A tryptophan near the N terminus is the most distinctive residue of this site on a eukaryotic protein-L-isoaspartate O-methyltransferase. Its neighbours include several prolines, a histidine and a strand near the C terminus. Here we compare variants of an 89-residue minibinder against that surface, each made from the best design so far, the current lead. Every structure and verdict comes from a computed prediction of the interface, with no affinity measured.

Target sequence: MAWRSSGTSNESLITNLSRNGLIRSERVKEAMMKVDRAHYAPSHRDAYEDSPQPIGHHATISAPHMHASACESLLPHLHPGARVLDIGSGSGYLTAVFANLVGPSGTVVGIDHIQPLVDLAAQNMAKSEAGRAMLDSGQVEFVKGDGRKGWAEAAPYDAIHVGAAAAEHHEELSEQLKAPGRMFVPVEEGNVQHIYVVDKKEDGSIEKEKLYGVRYVPLTDAPSA

Starting binder: SDYDDFFVIPVFDEDARDAEDLIRTILKEIERARRRGKVVKDEAVRKIKAIIRRVVDEARKLGDPEAYEVFLIFNKKGNVIRISVVIYN

Folding the sequences together gives this model.
């Protein structure tokens, strides 16, 4: 019944998500505690609401509980030292959380096809000393590219997160997964998107599991233009 | 800038049996926002209704929804710029 995990600070937001069962793992809790959502959300006043916010260019920063869901689903493959691809990196928030999960020996590539969003993500991360260190060391890199093609330059990946709704094929992304490796991906099926976890096993075989339904409706007449 | 001027109407419904039940809850929340001075255009309301009907009707074909979580994101001018629906089965 606790639909709302909204807080008045990053600490209270993350504590509420954990208390409500939306964060289940201590590692996820600790990683999200280290990333101040106010650095990535455009509205400082509403930064700790458990809701999405628009960030321009028809993109949003997802609700915190959706970030938690992605982290928990990928966690078996977010070990220290892991290599991660975050497609549709947007604000850069989840890229930063992944970087904290995999630690300084790991790497996270955030990719977005919109240069202003690539710039925004780097600017947001640079608002903290820890975030700037991640950029300076190369632990995190934000790149412009067509996320549907993955990012072969840093492949293969232990984990791939797809943050933007995709109606299209995952074969090129699956090929960039390590064996073993996991991808978190929304897939459009009729009028509903379902979140899938795609596992590549040690022998290279692919297994898919449907997690839950989400519908993102892009509205092309957004007034930002 | 226009992207800095937005507001969100969150809607939670654990009792909706169909799209019209959920729409009724959504309309109550929209009216509450209007009373607090938020601009929500009638055109936006029509778009929301149509989208909710389509999404809920499809979800009911695929399962038996127990709860809905809807986020309606508007710009300052009262146009809806994003609808997010999470469906719990």
């Amino acid at each position: 019944m606790a639909w709302r995990s909204s807080g008045t600070s990053n600490e209270s937001l993350i504590t509420n998500l954990s208390r409500n069962g939306l964060i289940r793992s201590e590692r996820v809790k600790e990683a999200m505690m280290k990333v101040d959502r106010a650095h990535y959300a455009p509205s400082h006043r509403d930064a700790y609401e458990d809701s999405p916010q628009p960030i321009g260019h028809h993109a949003t920063i997802s609700a915190p509980h959706m970030h938690a869901s992605a982290c928990e689903s990928l966690l078996p493959h977010l070990h220290p030292g892991a290599r991660v691809l975050d497609i549709g990196s947007g604000s850069g928030y989840l890229t930063a959380v992944f970087a904290n999960l995999v630690g300084p020996s790991g790497t996270v590539v955030g990719i977005d096809h919109i240069q202003p969003l690539v710039d925004l993500a780097a600017q947001n991360m640079a608002k903290s000393e820890a975030g700037r260190a991640m950029l300076d060391s190369g632990q995190v890199e934000f790149v412009k590219g067509d996320g549907r093609k993955g990012w072969a330059e840093a492949a293969p990946y232990d984990a791939i997160h797809v943050g933007a709704a995709a109606a299209e094929h995952h074969e090129e992304l699956s090929e960039q997964l390590k064996a073993p490796g996991r991808m978190f991906v929304p897939v459009e099926e009729g009028n509903v998107q379902h979140i899938y976890v795609v596992d590549k096993k040690e022998d290279g075989s692919i297994e898919k599991e449907k997690l839950y339904g989400v519908r993102y409706v892009p509205l092309t007449d957004a007034p930002s233009a | 800038s226009d992207y800095d001027d937005f507001f969100v109407i969150p809607v939670f419904d654990e009792d909706a049996r169909d799209a019209e039940d959920l729409i009724r809850t959504i309309l109550k929340e929209i009216e509450r926002a209007r009373r607090r001075g938020k601009v929500v255009k009638d055109e936006a309301v029509r778009k929301i209704k149509a989208i909710i009907r389509r999404v809920v009707d499809e979800a009911r074909k695929l399962g038996d929804p127990e709860a809905y979580e809807v986020f309606l994101i508007f710009n300052k001018k009262g146009n809806v710029i994003r609808i997010s629906v999470v469906i719990y089965n």

Problem: Round 1 tries Y3L+I73L. The binder's Tyr3, in a loop, touches target Gly56, while Ile73, on its second strand, rests against target Pro52 and Pro54. Can leucine serve in both places?

Solution: The variant scores below the start, and its placement on the target is too uncertain to read contacts from. Losing the ring or changing the branching could be responsible.

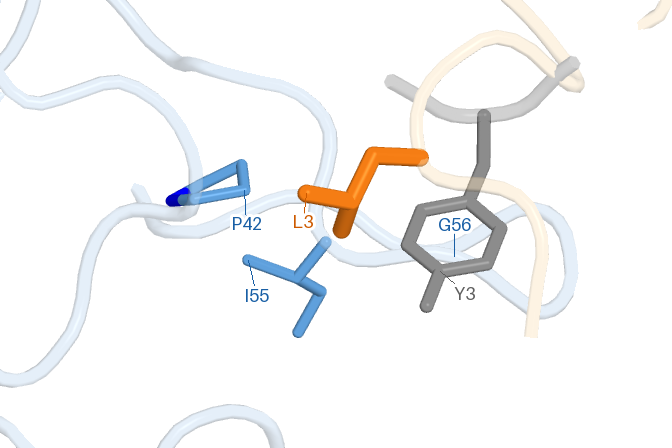
Y3L near target Pro42, Ile55 and Gly56, with the old side chain gray, the new one orange and target residues blue. Here and below, any dashes link polar atoms that lie close in one sampled model; the description keeps to bonds found in a majority of the models.

Problem: Phe12, on the binder's first strand, lies against target Trp3 and Arg4, and Tyr88, on its third, also meets that tryptophan. What does F12M+Y88I do in round 2?

Solution: Predicted binding is reduced, and no reliable arrangement emerges. Flat rings may suit the tryptophan better than aliphatic chains, though neither mutation is tested alone.

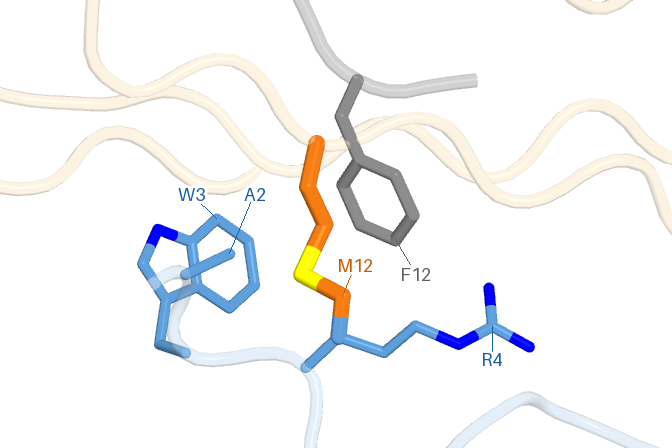
F12M beside target Ala2, Trp3 and Arg4.

Problem: Round 3 is R54Q+N75R. Arg54, on the binder's second helix, sits near the similarly charged target Arg215, while binder Asn75, on the second strand, has no consistent partner. How does relocating a positive charge play out?

Solution: The pair is expected to hurt, and the binder's position is unresolved. Glutamine should ease the repulsion, so the bulky new arginine is a plausible but unproven cause.

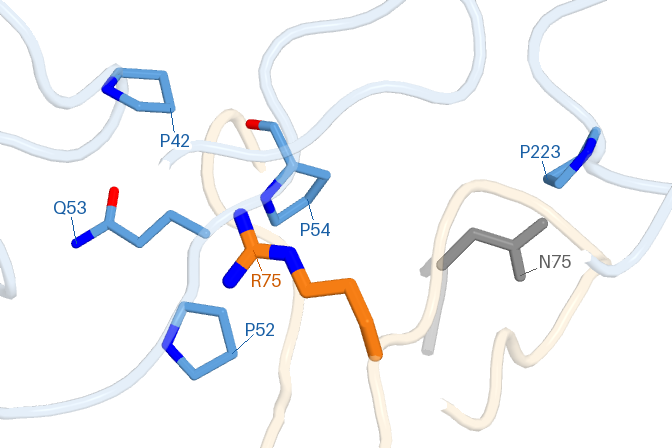
N75R overlaid on the earlier pose, with target Pro42, Pro52, Gln53, Pro54 and Pro223.

Problem: On the same helix, binder Val55 leans against target Arg215. How does V55E fare in round 4?

Solution: It scores below the current lead, without a dependable model of the complex. Although opposite charges attract, this spot may need a compact nonpolar group against the arginine's hydrocarbon stem.

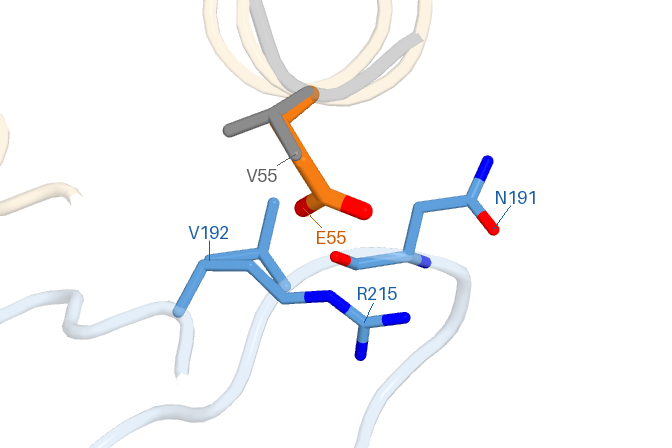
V55E overlaid on the earlier pose, with target Asn191, Val192 and Arg215.

Problem: Phe6, on the binder's first strand, nestles among target Pro42, Ser43, Gln53 and Pro54. What follows from F6L in round 5?

Solution: The variant is predicted to bind more weakly, and its docking is uncertain. Prolines stack well against aromatic rings, an interaction leucine probably cannot replace.

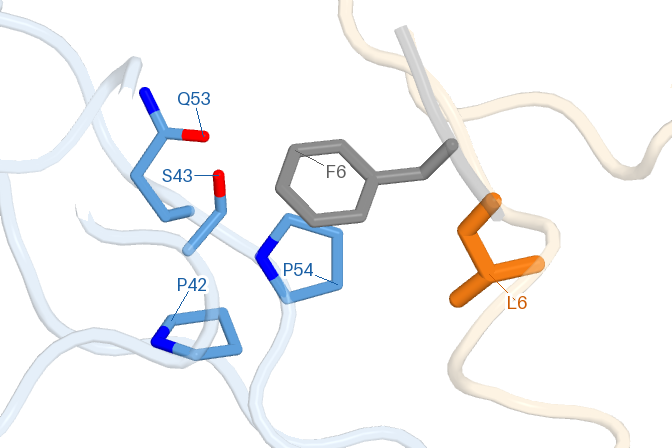
F6L among target Pro42, Ser43, Gln53 and Pro54.

Problem: Round 6 makes F71K on the binder's second strand, where Phe71 covers target Ser51, Pro52 and His65. Does lysine suit this patch?

Solution: Predicted binding is reduced, with no trustworthy pose to inspect. The likely cost is trading a broad ring for a charge that prefers water.

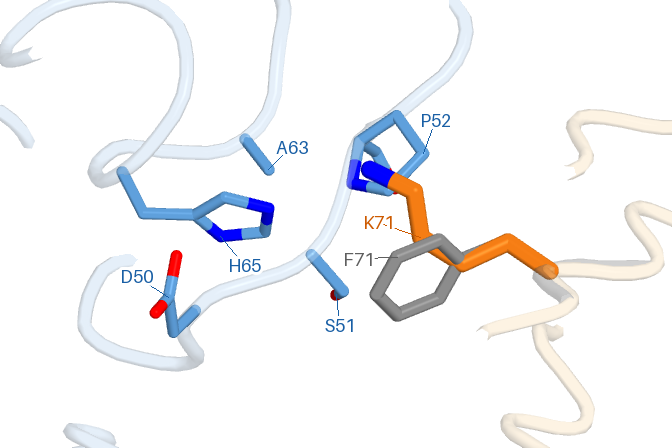
F71K overlaid on the earlier pose, with target Asp50, Ser51, Pro52 and His65.

Problem: Nearby on that strand, binder Glu69 touches target Trp3 and hydrogen-bonds to target His65. What happens with E69F in round 7?

Solution: This mutation is expected to hurt, so the start remains the current lead. The new geometry is unclear, but phenylalanine cannot supply the hydrogen bond, which may explain the drop.

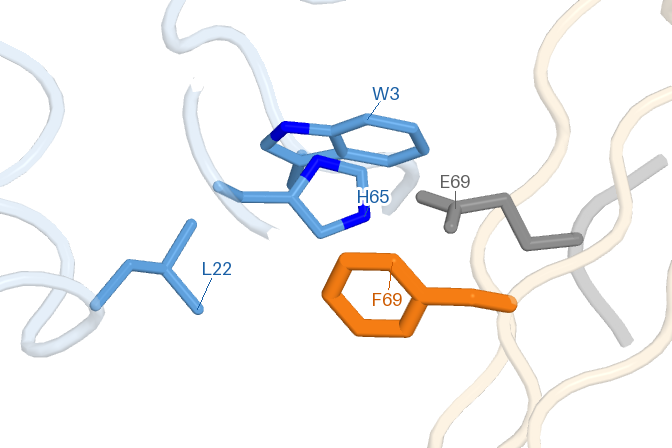
E69F with target Trp3, Leu22 and His65.

Problem: Round 8 reverses the charge of binder Arg54, the helix residue close to target Arg215. How does R54E compare?

Solution: It scores far above the start and becomes the current lead. Glu54 hydrogen-bonds to target Asn191, and binder Tyr3 and Ile87 gain contacts with target Ile55 and Gly213, respectively. Replacing repulsion with a favorable polar interaction probably helps the whole binder settle.

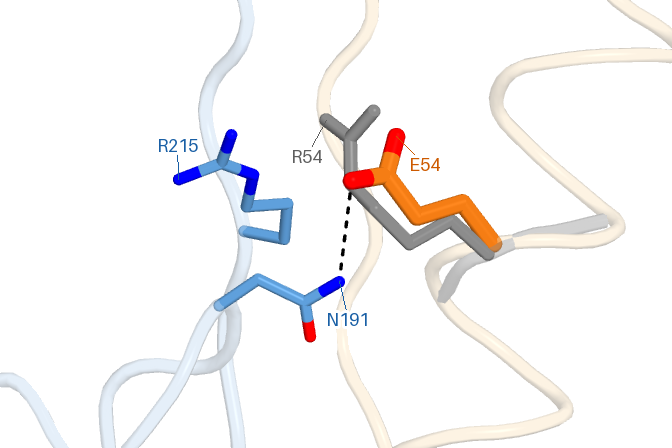
R54E beside target Asn191 and Arg215.

Problem: Round 9 trims the binder's new Glu54, partner of target Asn191, to a methyl side chain. What is the effect of E54A?

Solution: Predicted binding is reduced, and glutamate stays. Ala54 only grazes target Asn191, suggesting that glutamate contributes something beyond the removal of a positive charge.

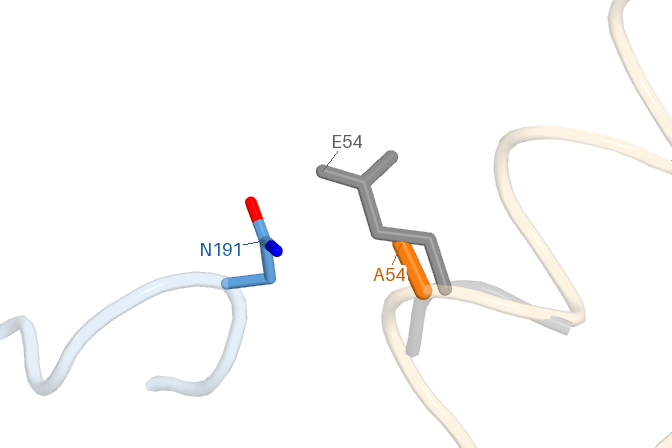
E54A next to target Asn191.

Problem: Binder Tyr3 now touches target Ile55 and Gly56. Arg82, on the binder's third strand, contacts target Thr60 and hydrogen-bonds to the backbone of target His58. Where does Y3R+R82M land in round 10?

Solution: The variant is predicted to bind more tightly, and both mutations carry forward. Arg3 rests against target Pro42, their backbones hydrogen-bonded, while Met82 reaches target Thr60, Val217 and Pro218. Binder Asp2 also meets target His44, and binder Asp4 forms a salt bridge with target Arg45. Broader nonpolar packing, the rearranged loop or both could account for the gain.

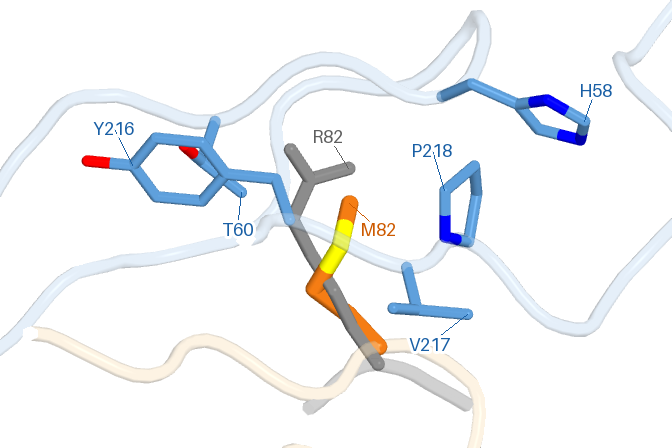
R82M with target His58, Thr60, Val217 and Pro218.

Problem: Val11, on the binder's first strand, just brushes target Trp3, while Val86, on its third, fits against target Met66, Tyr212 and Val214. What does V11F+V86A bring in round 11?

Solution: It scores far below the current lead. Phe11 still makes only glancing contact, Ala86 merely skims target Gly213 and Val214, and binder Asp2 and Asp4 lose packing. The vacated hydrophobic patch is the likeliest cause, although the mutations are not separated.

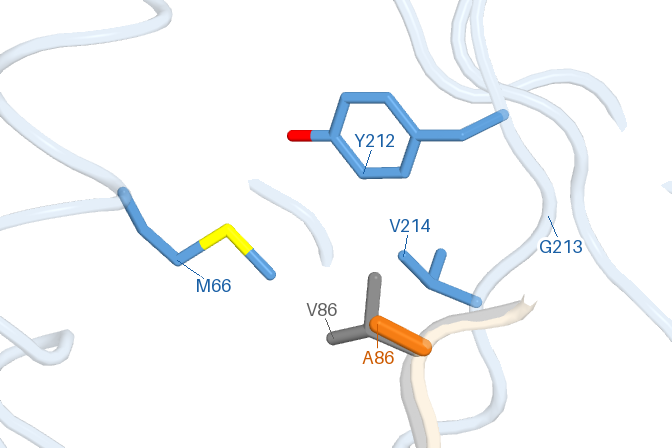
V86A facing target Met66, Tyr212, Gly213 and Val214.

Problem: Binder Glu69 both touches and hydrogen-bonds to target His65 in the current lead. Does shortening it by one carbon, with E69D in round 12, matter?

Solution: Predicted binding is sharply reduced. Asp69 keeps the hydrogen bond but loses the packing, and binder Pro10 parts from target Trp3. Reach appears to matter alongside charge, perhaps because a shorter side chain must shift the binder to make the same bond.

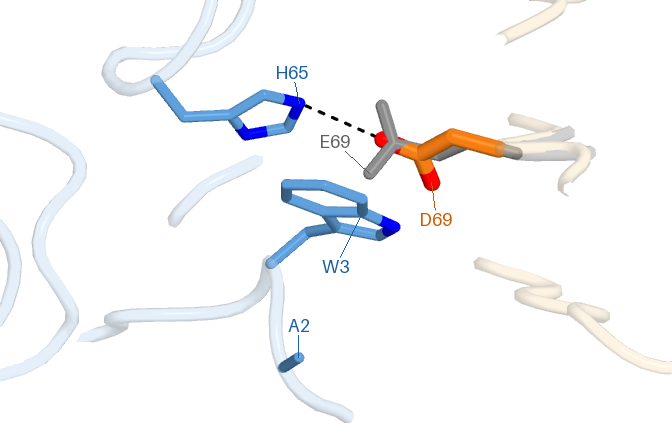
E69D with target Ala2, Trp3 and His65.

Problem: Round 13 puts I81Y+S84A on the binder's third strand. Ile81 touches target Pro54 and Thr220 and shares a backbone hydrogen bond with target Leu219, while Ser84 meets target Tyr216. How does the pair do?

Solution: Together they are expected to hurt. Tyr81 keeps the backbone bond but trades target Pro54 for Pro223, and Ala84 still meets target Tyr216. Binder Glu69 and Met82 lose some packing, so the interface may have shifted unfavorably.

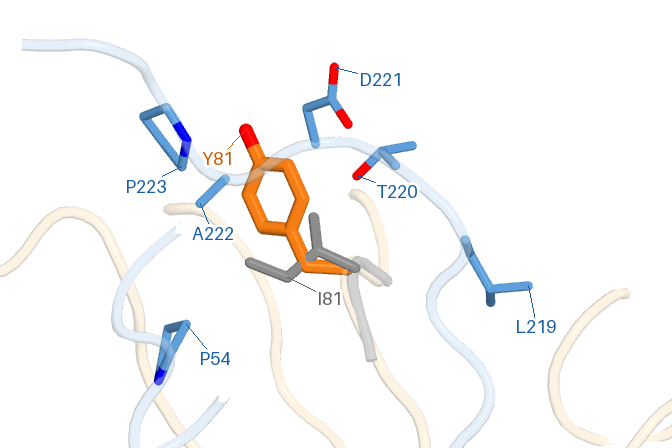
I81Y near target Pro54, Leu219, Thr220 and Pro223.

Problem: The binder's loop residue Arg3 holds target Pro42 through packing and a backbone hydrogen bond. What does R3D change in round 14?

Solution: Predicted binding is essentially unchanged, and Arg3 stays. Asp3 finds no lasting partner, and binder Asp2 and Asp4 lose packing against target His44 and Arg45. These loop contacts seem to count for little, which points tentatively toward Met82 in round 10.

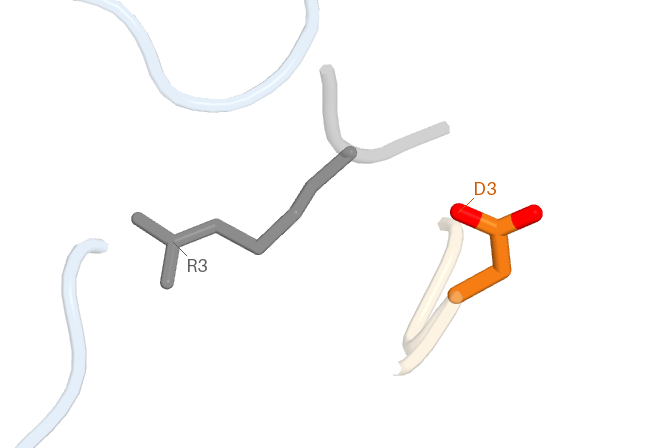
R3D with the old binder overlaid on the new pose and no target residue close enough to draw.

Problem: Binder Asp2 touches target His44 and hydrogen-bonds to its backbone, while binder Glu69 engages target His65. How does D2N+E69Y turn out in round 15?

Solution: The variant is predicted to bind much more weakly. Asn2 has no stable contact, Tyr69 touches the histidine without hydrogen-bonding, and binder Asp4 loses its salt bridge. Losing Glu69 would fit rounds 7 and 12 as an explanation, but D2N may contribute.

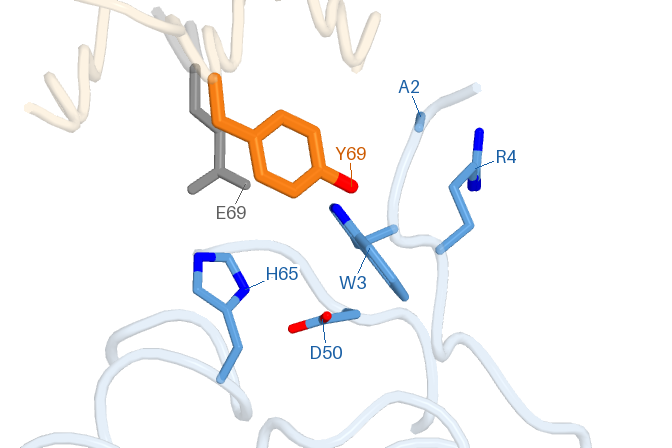
E69Y among target Trp3, Arg4, Asp50 and His65.

Problem: Pro10, on the binder's first strand, sits against target Trp3. What comes of offering that tryptophan an aromatic partner with P10F in round 16?

Solution: It scores below the current lead. Phe10 keeps the contact, but binder Ile51 separates from target Leu219, and binder Asp2 from target His44. The larger ring may nudge the binder out of its fit elsewhere.

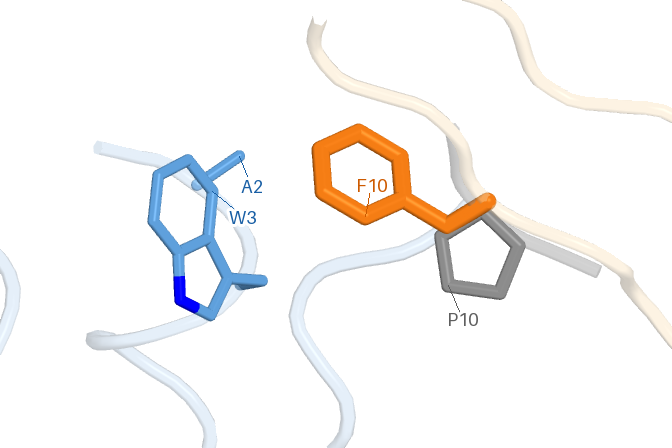
P10F beside target Ala2 and Trp3.

Problem: Round 17 tries S84I on the binder's third strand, where the small, polar Ser84 contacts target Tyr216. How does a branched hydrocarbon fare there?

Solution: Predicted binding is improved, making this the current lead. Ile84 spans target Pro52 and Tyr216, probably filling nonpolar space that serine leaves open. Elsewhere, binder Glu69 regains target Trp3, while binder Pro10 loses it and binder Asp4 gives up its salt bridge.

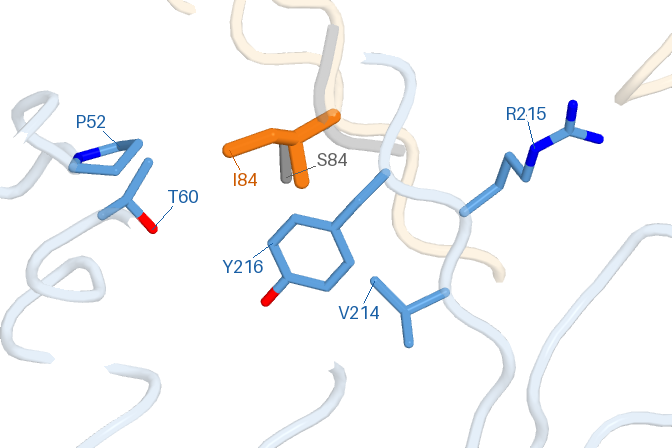
S84I with target Pro52, Thr60, Val214, Arg215 and Tyr216.

The best design overall carries Y3R+R54E+R82M+S84I. It scores far above the start, and its interface is predicted with confidence.

Final binder: SDRDDFFVIPVFDEDARDAEDLIRTILKEIERARRRGKVVKDEAVRKIKAIIREVVDEARKLGDPEAYEVFLIFNKKGNVIMIIVVIYN

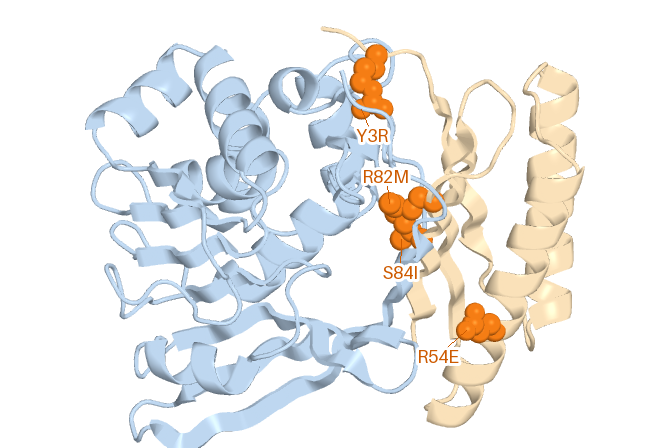
The final complex, with the target pale blue, the binder pale orange and side chains that differ from the start as orange spheres.

The predictions favor a binder that pairs a strand with the target's C-terminal stretch, here through backbone hydrogen bonds from binder Ile81, Ile83, Val85 and Ile87 to target Leu219, Val217, Arg215 and Gly213. Nonpolar side chains along that binder strand fill the adjoining surface: isoleucine at 84 and, judging from paired mutations, methionine at 82 and valine at 86. Binder positions 6 and 71 do best with aromatic rings against the target's prolines.

The polar preferences are just as specific. The predictions favor glutamate at binder position 69, long enough to meet both target His65 and Trp3. They also favor glutamate at 54, near target Arg215, although its hydrogen bond to target Asn191 is not a steady feature of the final model. They argue against arginine at binder position 54, an acid in place of Val55 and extra bulk at Pro10, and they give little reason to build a design around the contacts of the binder's N-terminal loop.